Side-chain substitutions in a minibinder against a Jeotgalibacillus GerMN domain-containing protein

Target, the GerMN domain-containing protein or possibly one domain of it: MSVSPERHWFEVAPQVEEVLGGMFSEYNGVTLDLDPEPTRLILNTSFSQSTQNVEESLSELIYAANQTLINLGDIPEDESYIIVVKGENEEELLRHVFNYDTGY

Starting minibinder, 89 residues: MSKSEILREIPKMIFRALRKLGPSRSIALKVFVNFLNMMKEYVEEEVKKYKGKLSKKELRELRRKVKKEFKKKYLKRIKKAVKELKKKQ

In silico complex, binder last:
Amino acid sequence: MSVSPERHWFEVAPQVEEVLGGMFSEYNGVTLDLDPEPTRLILNTSFSQSTQNVEESLSELIYAANQTLINLGDIPEDESYIIVVKGENEEELLRHVFNYDTGY
Amino acid sequence: MSKSEILREIPKMIFRALRKLGPSRSIALKVFVNFLNMMKEYVEEEVKKYKGKLSKKELRELRRKVKKEFKKKYLKRIKKAVKELKKKQ
């Protein structure tokens, strides 16, 4: 009866790959980092801080990834996760926490 | 074959349509998300018509129905949505 708590991440990662690869030429791959919690979905890209309008592109990328997770991923509503965008040379450009309750 | 496999076909169909139409990335994203949500709801409503767990035969039939409905109905709506969003730019 028990299902691995990581199963939905392994099942949805190929969909994230297909969506982002289809929509963003800058997209290079996704890495799942499951331990420690919360899960980090790492989006590897060729973006840099010097990319024109990079802030808008990063927002669009994270939105597309999260919409894929929400619609296709069967992620429990109470599971926190982080989407991390890495640019060229593995520079972290942005991270966004989802389903996180920081309290006050 | 599972419901999840049918749901994974949806983004592929939408992307093929968007590539042919060639909208800006901003427009493509708005259309993609809207139609992904709409077609997910369609599939989930269709699954409810079956009592209990769907057999492999029923899943194949549902997959065919989803693809047919996309060609008949959603493709035309996607084209219209892209046109309307381009008009606002």

The site is largely helical, with the target's nonpolar Val19, Met23, Tyr63 and Ala64 accompanied by acidic Glu26 and Glu60 and polar Gln15, Gln67 and Asn71. The binder meets it with Arg8, Pro11 and Lys12 from helix 1, and Arg25, Leu29, Phe32, Val33, Leu36, Asn37 and Lys40 from helix 2. All structures and binding outcomes here come from computation, and none has been measured. Each step modifies the best design so far, called the template.

Step 1 is F15L + V33I. In helix 1, Phe15 only grazes target Glu18, Val19 and Met23, while Val33 rests against target Tyr63 and Gln67. The modelled interaction gets stronger, and the variant becomes the template. Leu15 now sits firmly against those same partners, and Ile33 keeps the valine's contacts. A flexible aliphatic group may fit better than a rigid ring, but either substitution could be responsible.

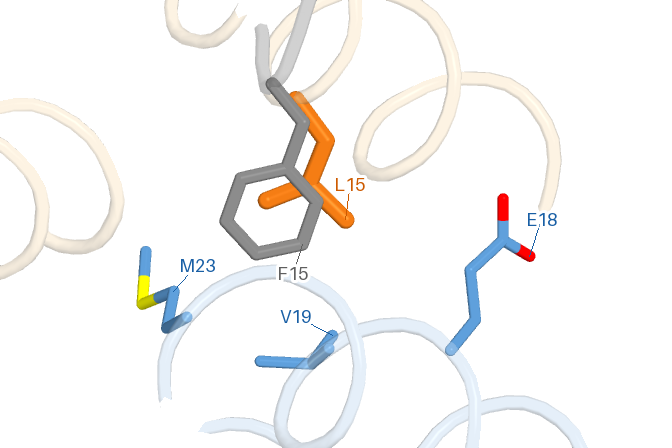
F15L, with the old side chain in gray, the new one in orange, and target Glu18, Val19 and Met23 in blue. In every panel, a dashed line is a polar contact in that particular model; some don't hold up in repeat predictions, and the text doesn't count them.

Step 2 is L18V + R25M. Leu18, in binder helix 1, has no lasting target contact. Arg25 forms salt bridges with target Glu26 and Glu60, hydrogen-bonds to Ser57 and lies against Phe24. Computed binding goes down sharply, and the binder cannot be placed reliably. Loss of the arginine's network is the likelier cause.

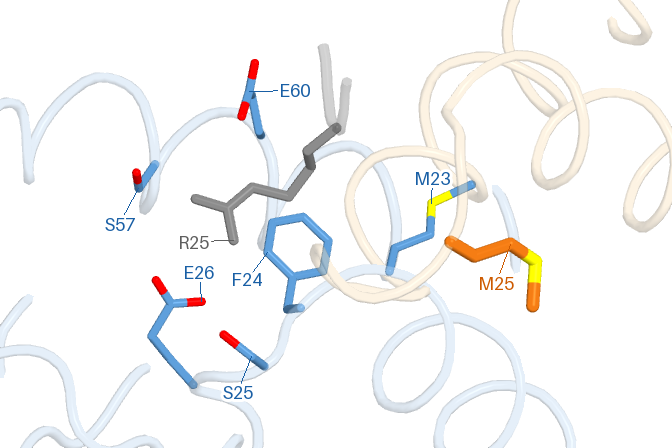
R25M overlaid on the earlier pose, near target Phe24, Glu26, Ser57 and Glu60.

Step 3, R25L, changes only that salt-bridging arginine. The variant is predicted to bind far worse and has no dependable bound arrangement. Leucine offers neither charge nor hydrogen bonds, which probably leaves the target's two carboxylates uncompensated.

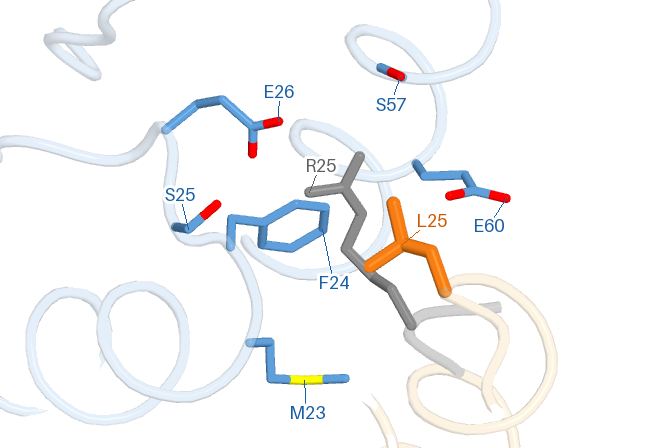
R25L beside target Phe24, Glu26, Ser57 and Glu60.

Step 4, L15R, replaces the leucine lying against target Glu18, Val19 and Met23. It is predicted to be strongly deleterious, and the binding mode becomes uncertain. Although the glutamate could pair with arginine, burying a charge beside the nonpolar residues plausibly costs more.

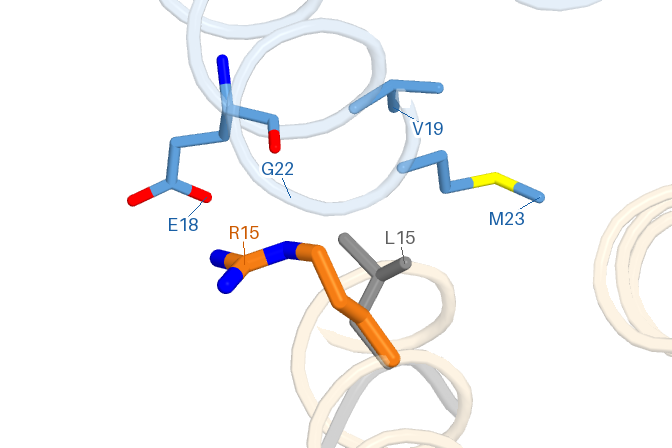
L15R beside target Glu18, Val19, Gly22 and Met23.

Step 5 is R8Q + N37Y. In the template, Arg8 contacts target Gln15 and forms a salt bridge with Glu11, while Asn37 hydrogen-bonds to target Asn71. The pair is predicted to be roughly neutral and is not kept. Gln8 retains the Gln15 contact, Tyr37 only brushes Asn71, and binder Ser4 and Leu15 lose target Asp74 and Val19, respectively. The lost interactions may contribute little, or the two substitutions may offset each other.

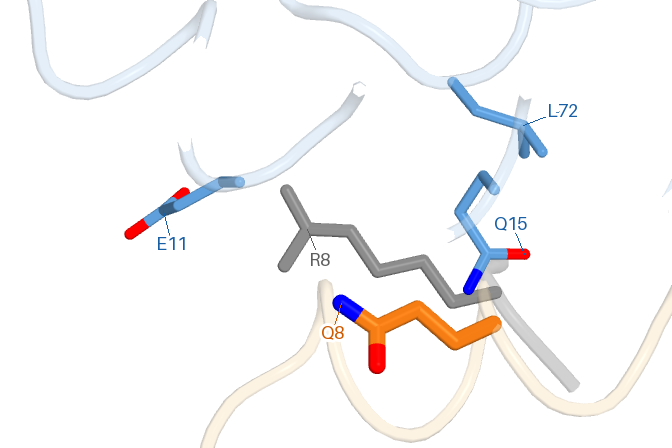
R8Q beside target Glu11, Gln15 and Leu72.

Step 6 applies R25M alone to the arginine bridging target Glu26 and Glu60. The modelled interaction gets much weaker, with no trustworthy placement. This substitution therefore suffices for a loss like that in step 2, presumably because methionine is long and flexible but uncharged.

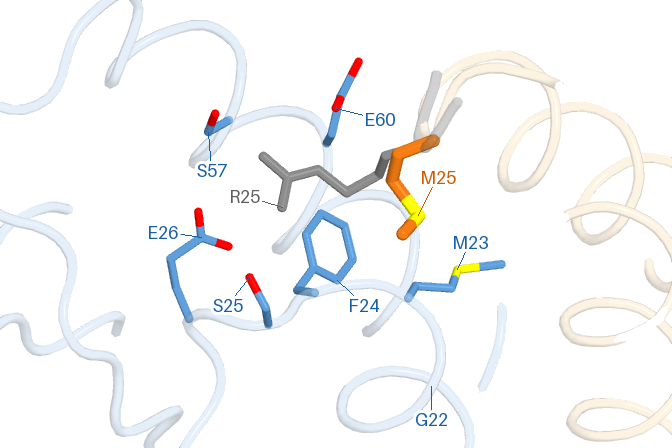
R25M beside target Phe24, Glu26, Ser57 and Glu60.

Step 7, K40Q, alters the lysine resting on target Asn71. It is predicted to weaken binding greatly. Gln40 keeps that contact and adds a hydrogen bond to the Asn71 backbone, while binder Ser4 loses its bond to target Asp74. That bond also disappears in the neutral step 5, so the contacts do not readily explain the drop.

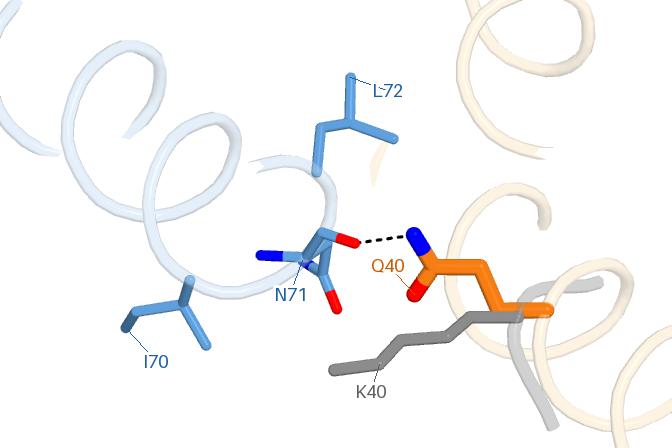
K40Q beside target Ile70, Asn71 and Leu72.

Step 8 is R8K + L29M. Arg8 engages target Glu11 and Gln15, and Leu29 nestles among target Met23, Glu60, Tyr63 and Ala64. Computed binding goes down steeply. Lys8 lacks the salt bridge, Met29 reaches only Met23 and Glu60, and binder Ser4 and Leu15 lose the same contacts as in step 5. Poorer packing at position 29 is a plausible cause, though not isolated here.

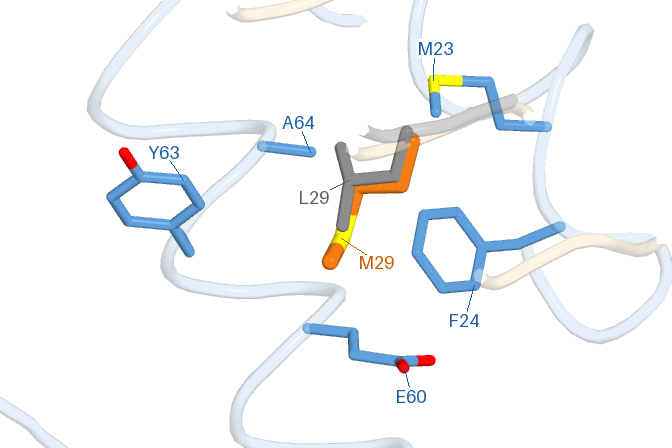
L29M beside target Met23, Glu60, Tyr63 and Ala64.

Step 9, L15W + K40S, changes the leucine against target Glu18, Val19 and Met23 and the lysine against target Asn71. This design is predicted to bind much worse, and its position on the target is unresolved. Tryptophan may be too bulky, serine too short, or both.

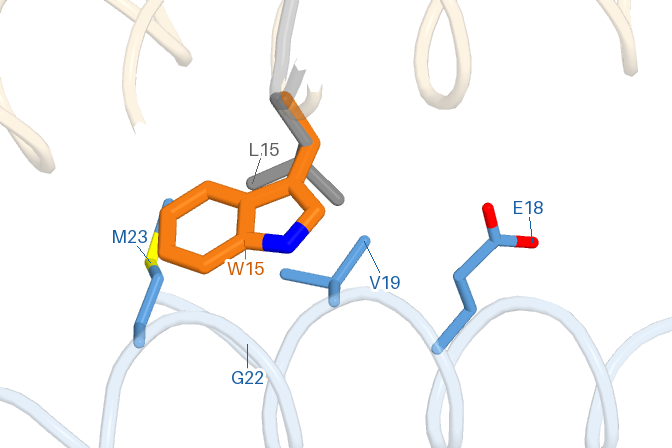
L15W beside target Glu18, Val19, Gly22 and Met23.

Step 10, S4K, replaces the helix 1 serine that hydrogen-bonds to target Asp74. The substitution is predicted to strengthen binding and joins the template. Lys4 forms salt bridges with target Glu11 and Asp74, suggesting that a long cationic side chain suits this acidic spot. Elsewhere, binder Lys40 gains a hydrogen bond to the backbone of target Asn71, and binder Leu15 loses target Val19.

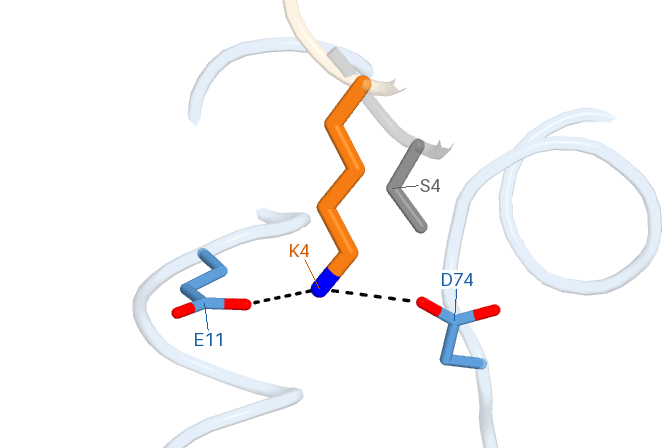
S4K beside target Glu11 and Asp74.

Step 11, L29I, exchanges the leucine among target Met23, Glu60, Tyr63 and Ala64 for its isomer. The modelled interaction gets far weaker. Ile29 gains target Phe24 but loses Ala64, and binder Lys40 gives up its hydrogen bond. Branching nearer the backbone probably fits this surface less well.

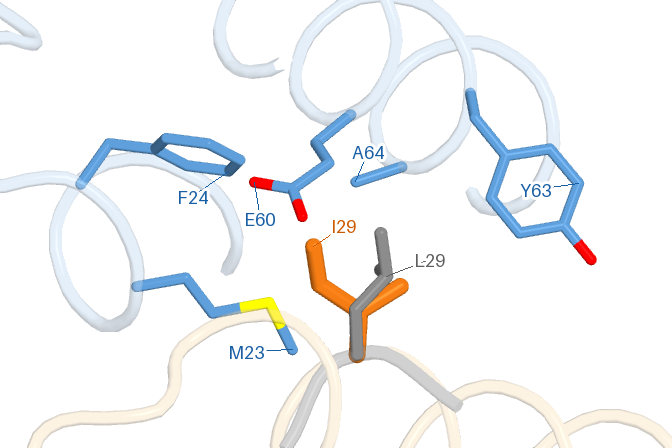
L29I beside target Met23, Phe24, Glu60, Tyr63 and Ala64.

Step 12 makes L29M alone, at the same leucine with the same partners. Computed binding goes down by a wide margin. Met29 keeps target Met23, Glu60 and Ala64 but misses Tyr63. Of the residues tried here, only leucine reaches both Tyr63 and Ala64, so shape appears to matter beyond hydrophobicity.

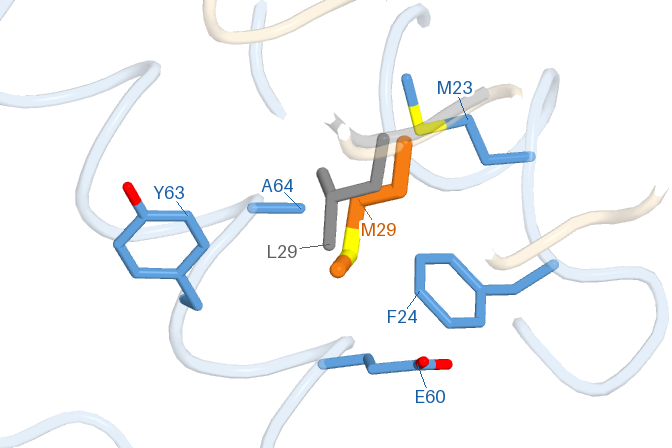
L29M among target Met23, Phe24, Glu60, Tyr63 and Ala64.

Step 13, K40F, replaces a lysine that now both lies against target Asn71 and bonds to its backbone. The change is predicted to be highly deleterious. Phe40 contacts target Asn71 and Leu72 but cannot make the hydrogen bond. Since glutamine makes such a bond and also fares badly, lysine's positive charge may be what matters.

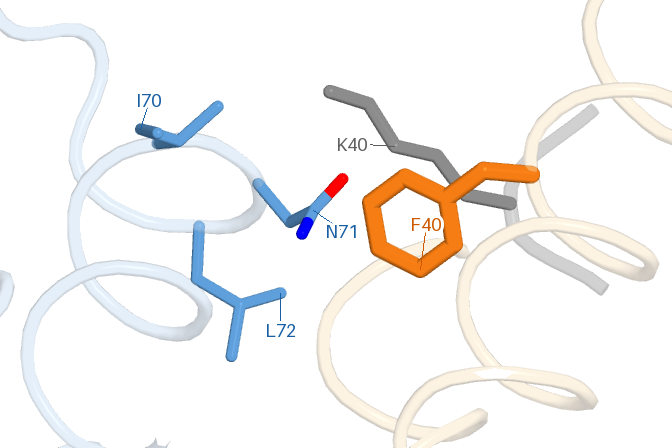
K40F beside target Ile70, Asn71 and Leu72.

Step 14, R25Y, puts an aromatic ring where arginine engages target Phe24, Glu26, Ser57 and Glu60. The variant is predicted to bind far worse, and no reliable complex emerges. A ring and a hydroxyl apparently cannot stand in for the salt bridges.

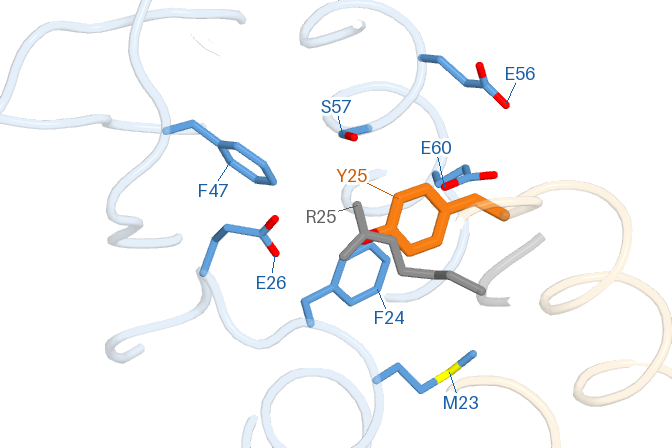
R25Y overlaid on the earlier pose, near target Phe24, Glu26, Phe47, Ser57 and Glu60.

Step 15, N37E + K40N, changes two residues that hydrogen-bond to target Asn71. Together they are predicted to weaken binding severely, leaving the bound geometry uncertain. Adding a negative charge while removing a positive one may be unfavorable against this acidic target, though the effects cannot be separated.

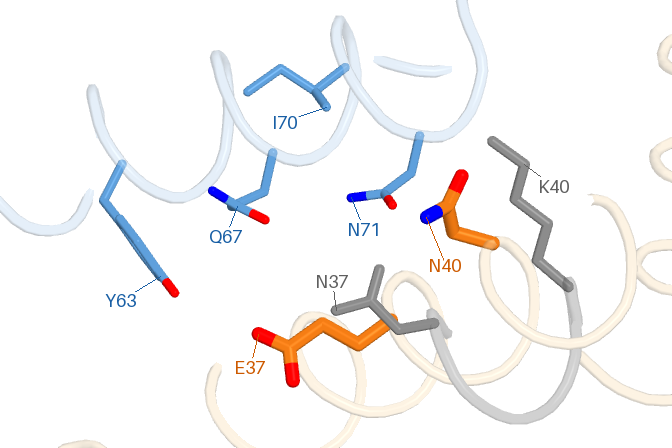
N37E + K40N beside target Tyr63, Gln67, Ile70 and Asn71.

Step 16, R8N, shortens an arginine that in the current template contacts only target Gln15. Computed binding goes up, and the substitution is carried forward. Asn8 keeps that same partner, so the contacts leave the gain unexplained. Possibly the arginine's charge is redundant once binder Lys4 sits a turn away.

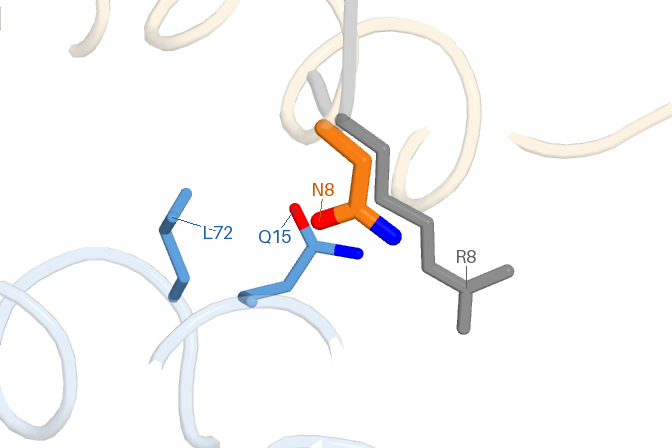
R8N beside target Gln15 and Leu72.

Step 17 is L7V + L29I. In helix 1, Leu7 skims target Leu72, while Leu29 still contacts target Met23, Glu60, Tyr63 and Ala64. The modelled interaction gets much weaker, without a well-defined placement. Step 11 points to Ile29, although Val7 may contribute.

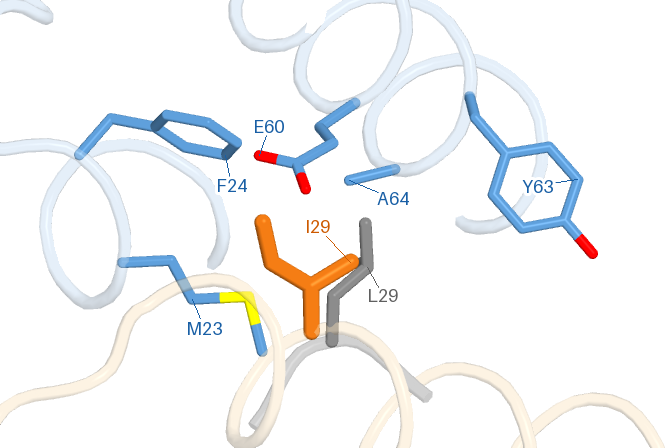
L29I near target Met23, Glu60, Tyr63 and Ala64.

Step 18 is L7I + L36V. Leu7 lightly contacts target Leu72, and Leu36 leans on target Asn71. The pair is predicted to be very deleterious. Ile7 keeps its marginal contact, Val36 only grazes Asn71 and Leu72, and binder Ile33 loses target Tyr63. Valine may be too short to seat helix 2, but neither substitution is tested alone.

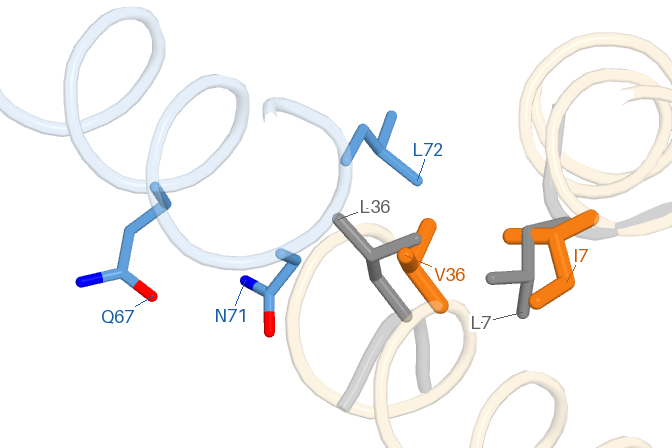
L7I + L36V beside target Gln67, Asn71 and Leu72.

Step 19 applies L29I alone to the leucine spanning target Met23, Glu60, Tyr63 and Ala64. Computed binding again goes down sharply, and the binder's position is uncertain. The loss thus needs no change at binder position 7, supporting a shape mismatch at position 29.

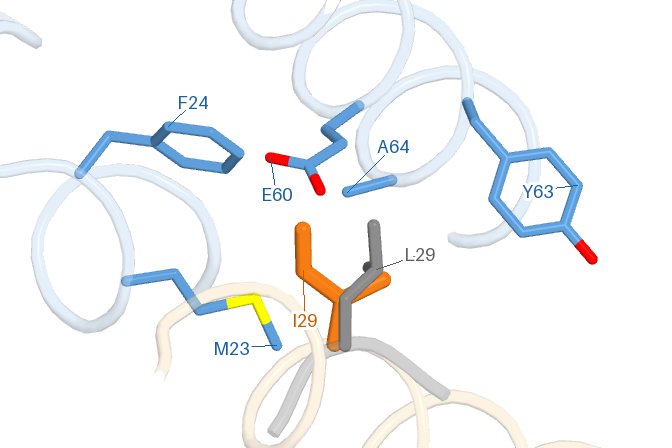
L29I among target Met23, Phe24, Glu60, Tyr63 and Ala64.

The best design, from step 16, carries S4K + R8N + F15L + V33I and is predicted to bind far better than the start, with a confidently modelled interface. Its Lys4 pairs with target Asp74 and hydrogen-bonds to the backbone of Leu72, while the salt bridge to Glu11 no longer appears.

Its sequence is: MSKKEILNEIPKMILRALRKLGPSRSIALKVFINFLNMMKEYVEEEVKKYKGKLSKKELRELRRKVKKEFKKKYLKRIKKAVKELKKKQ

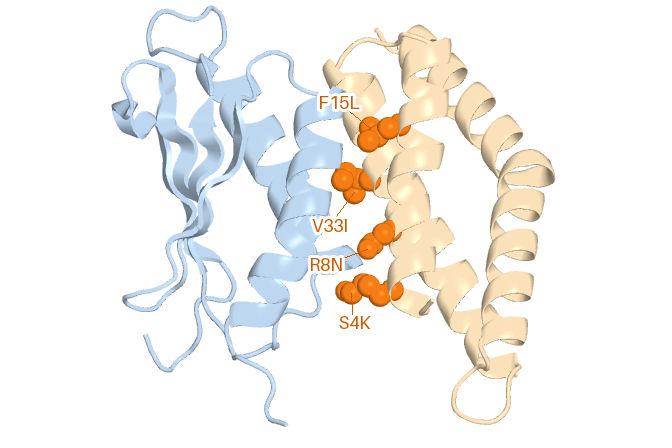
The final complex, with the target in pale blue, the binder in pale orange and side chains that differ from the start as orange spheres.

Against this target, the predictions favor a binder whose helix 2 presents arginine at position 25 to target Glu26 and Glu60, leucine at 29 to target Met23, Tyr63 and Ala64, and lysine at 40 to target Asn71. Binder Phe32, Ile33 and Leu36 supply nonpolar packing between them, although their individual contributions are not isolated. On helix 1, the predictions favor lysine at 4 near target Asp74, a small polar asparagine at 8 alongside that lysine, and a medium-sized aliphatic residue at 15. They disfavor uncharged replacements at 25 or 40, isoleucine or methionine at 29, and arginine at 15. Tryptophan at 15, valine at 36 and glutamate at 37 also look unfavorable, on the evidence of paired substitutions only.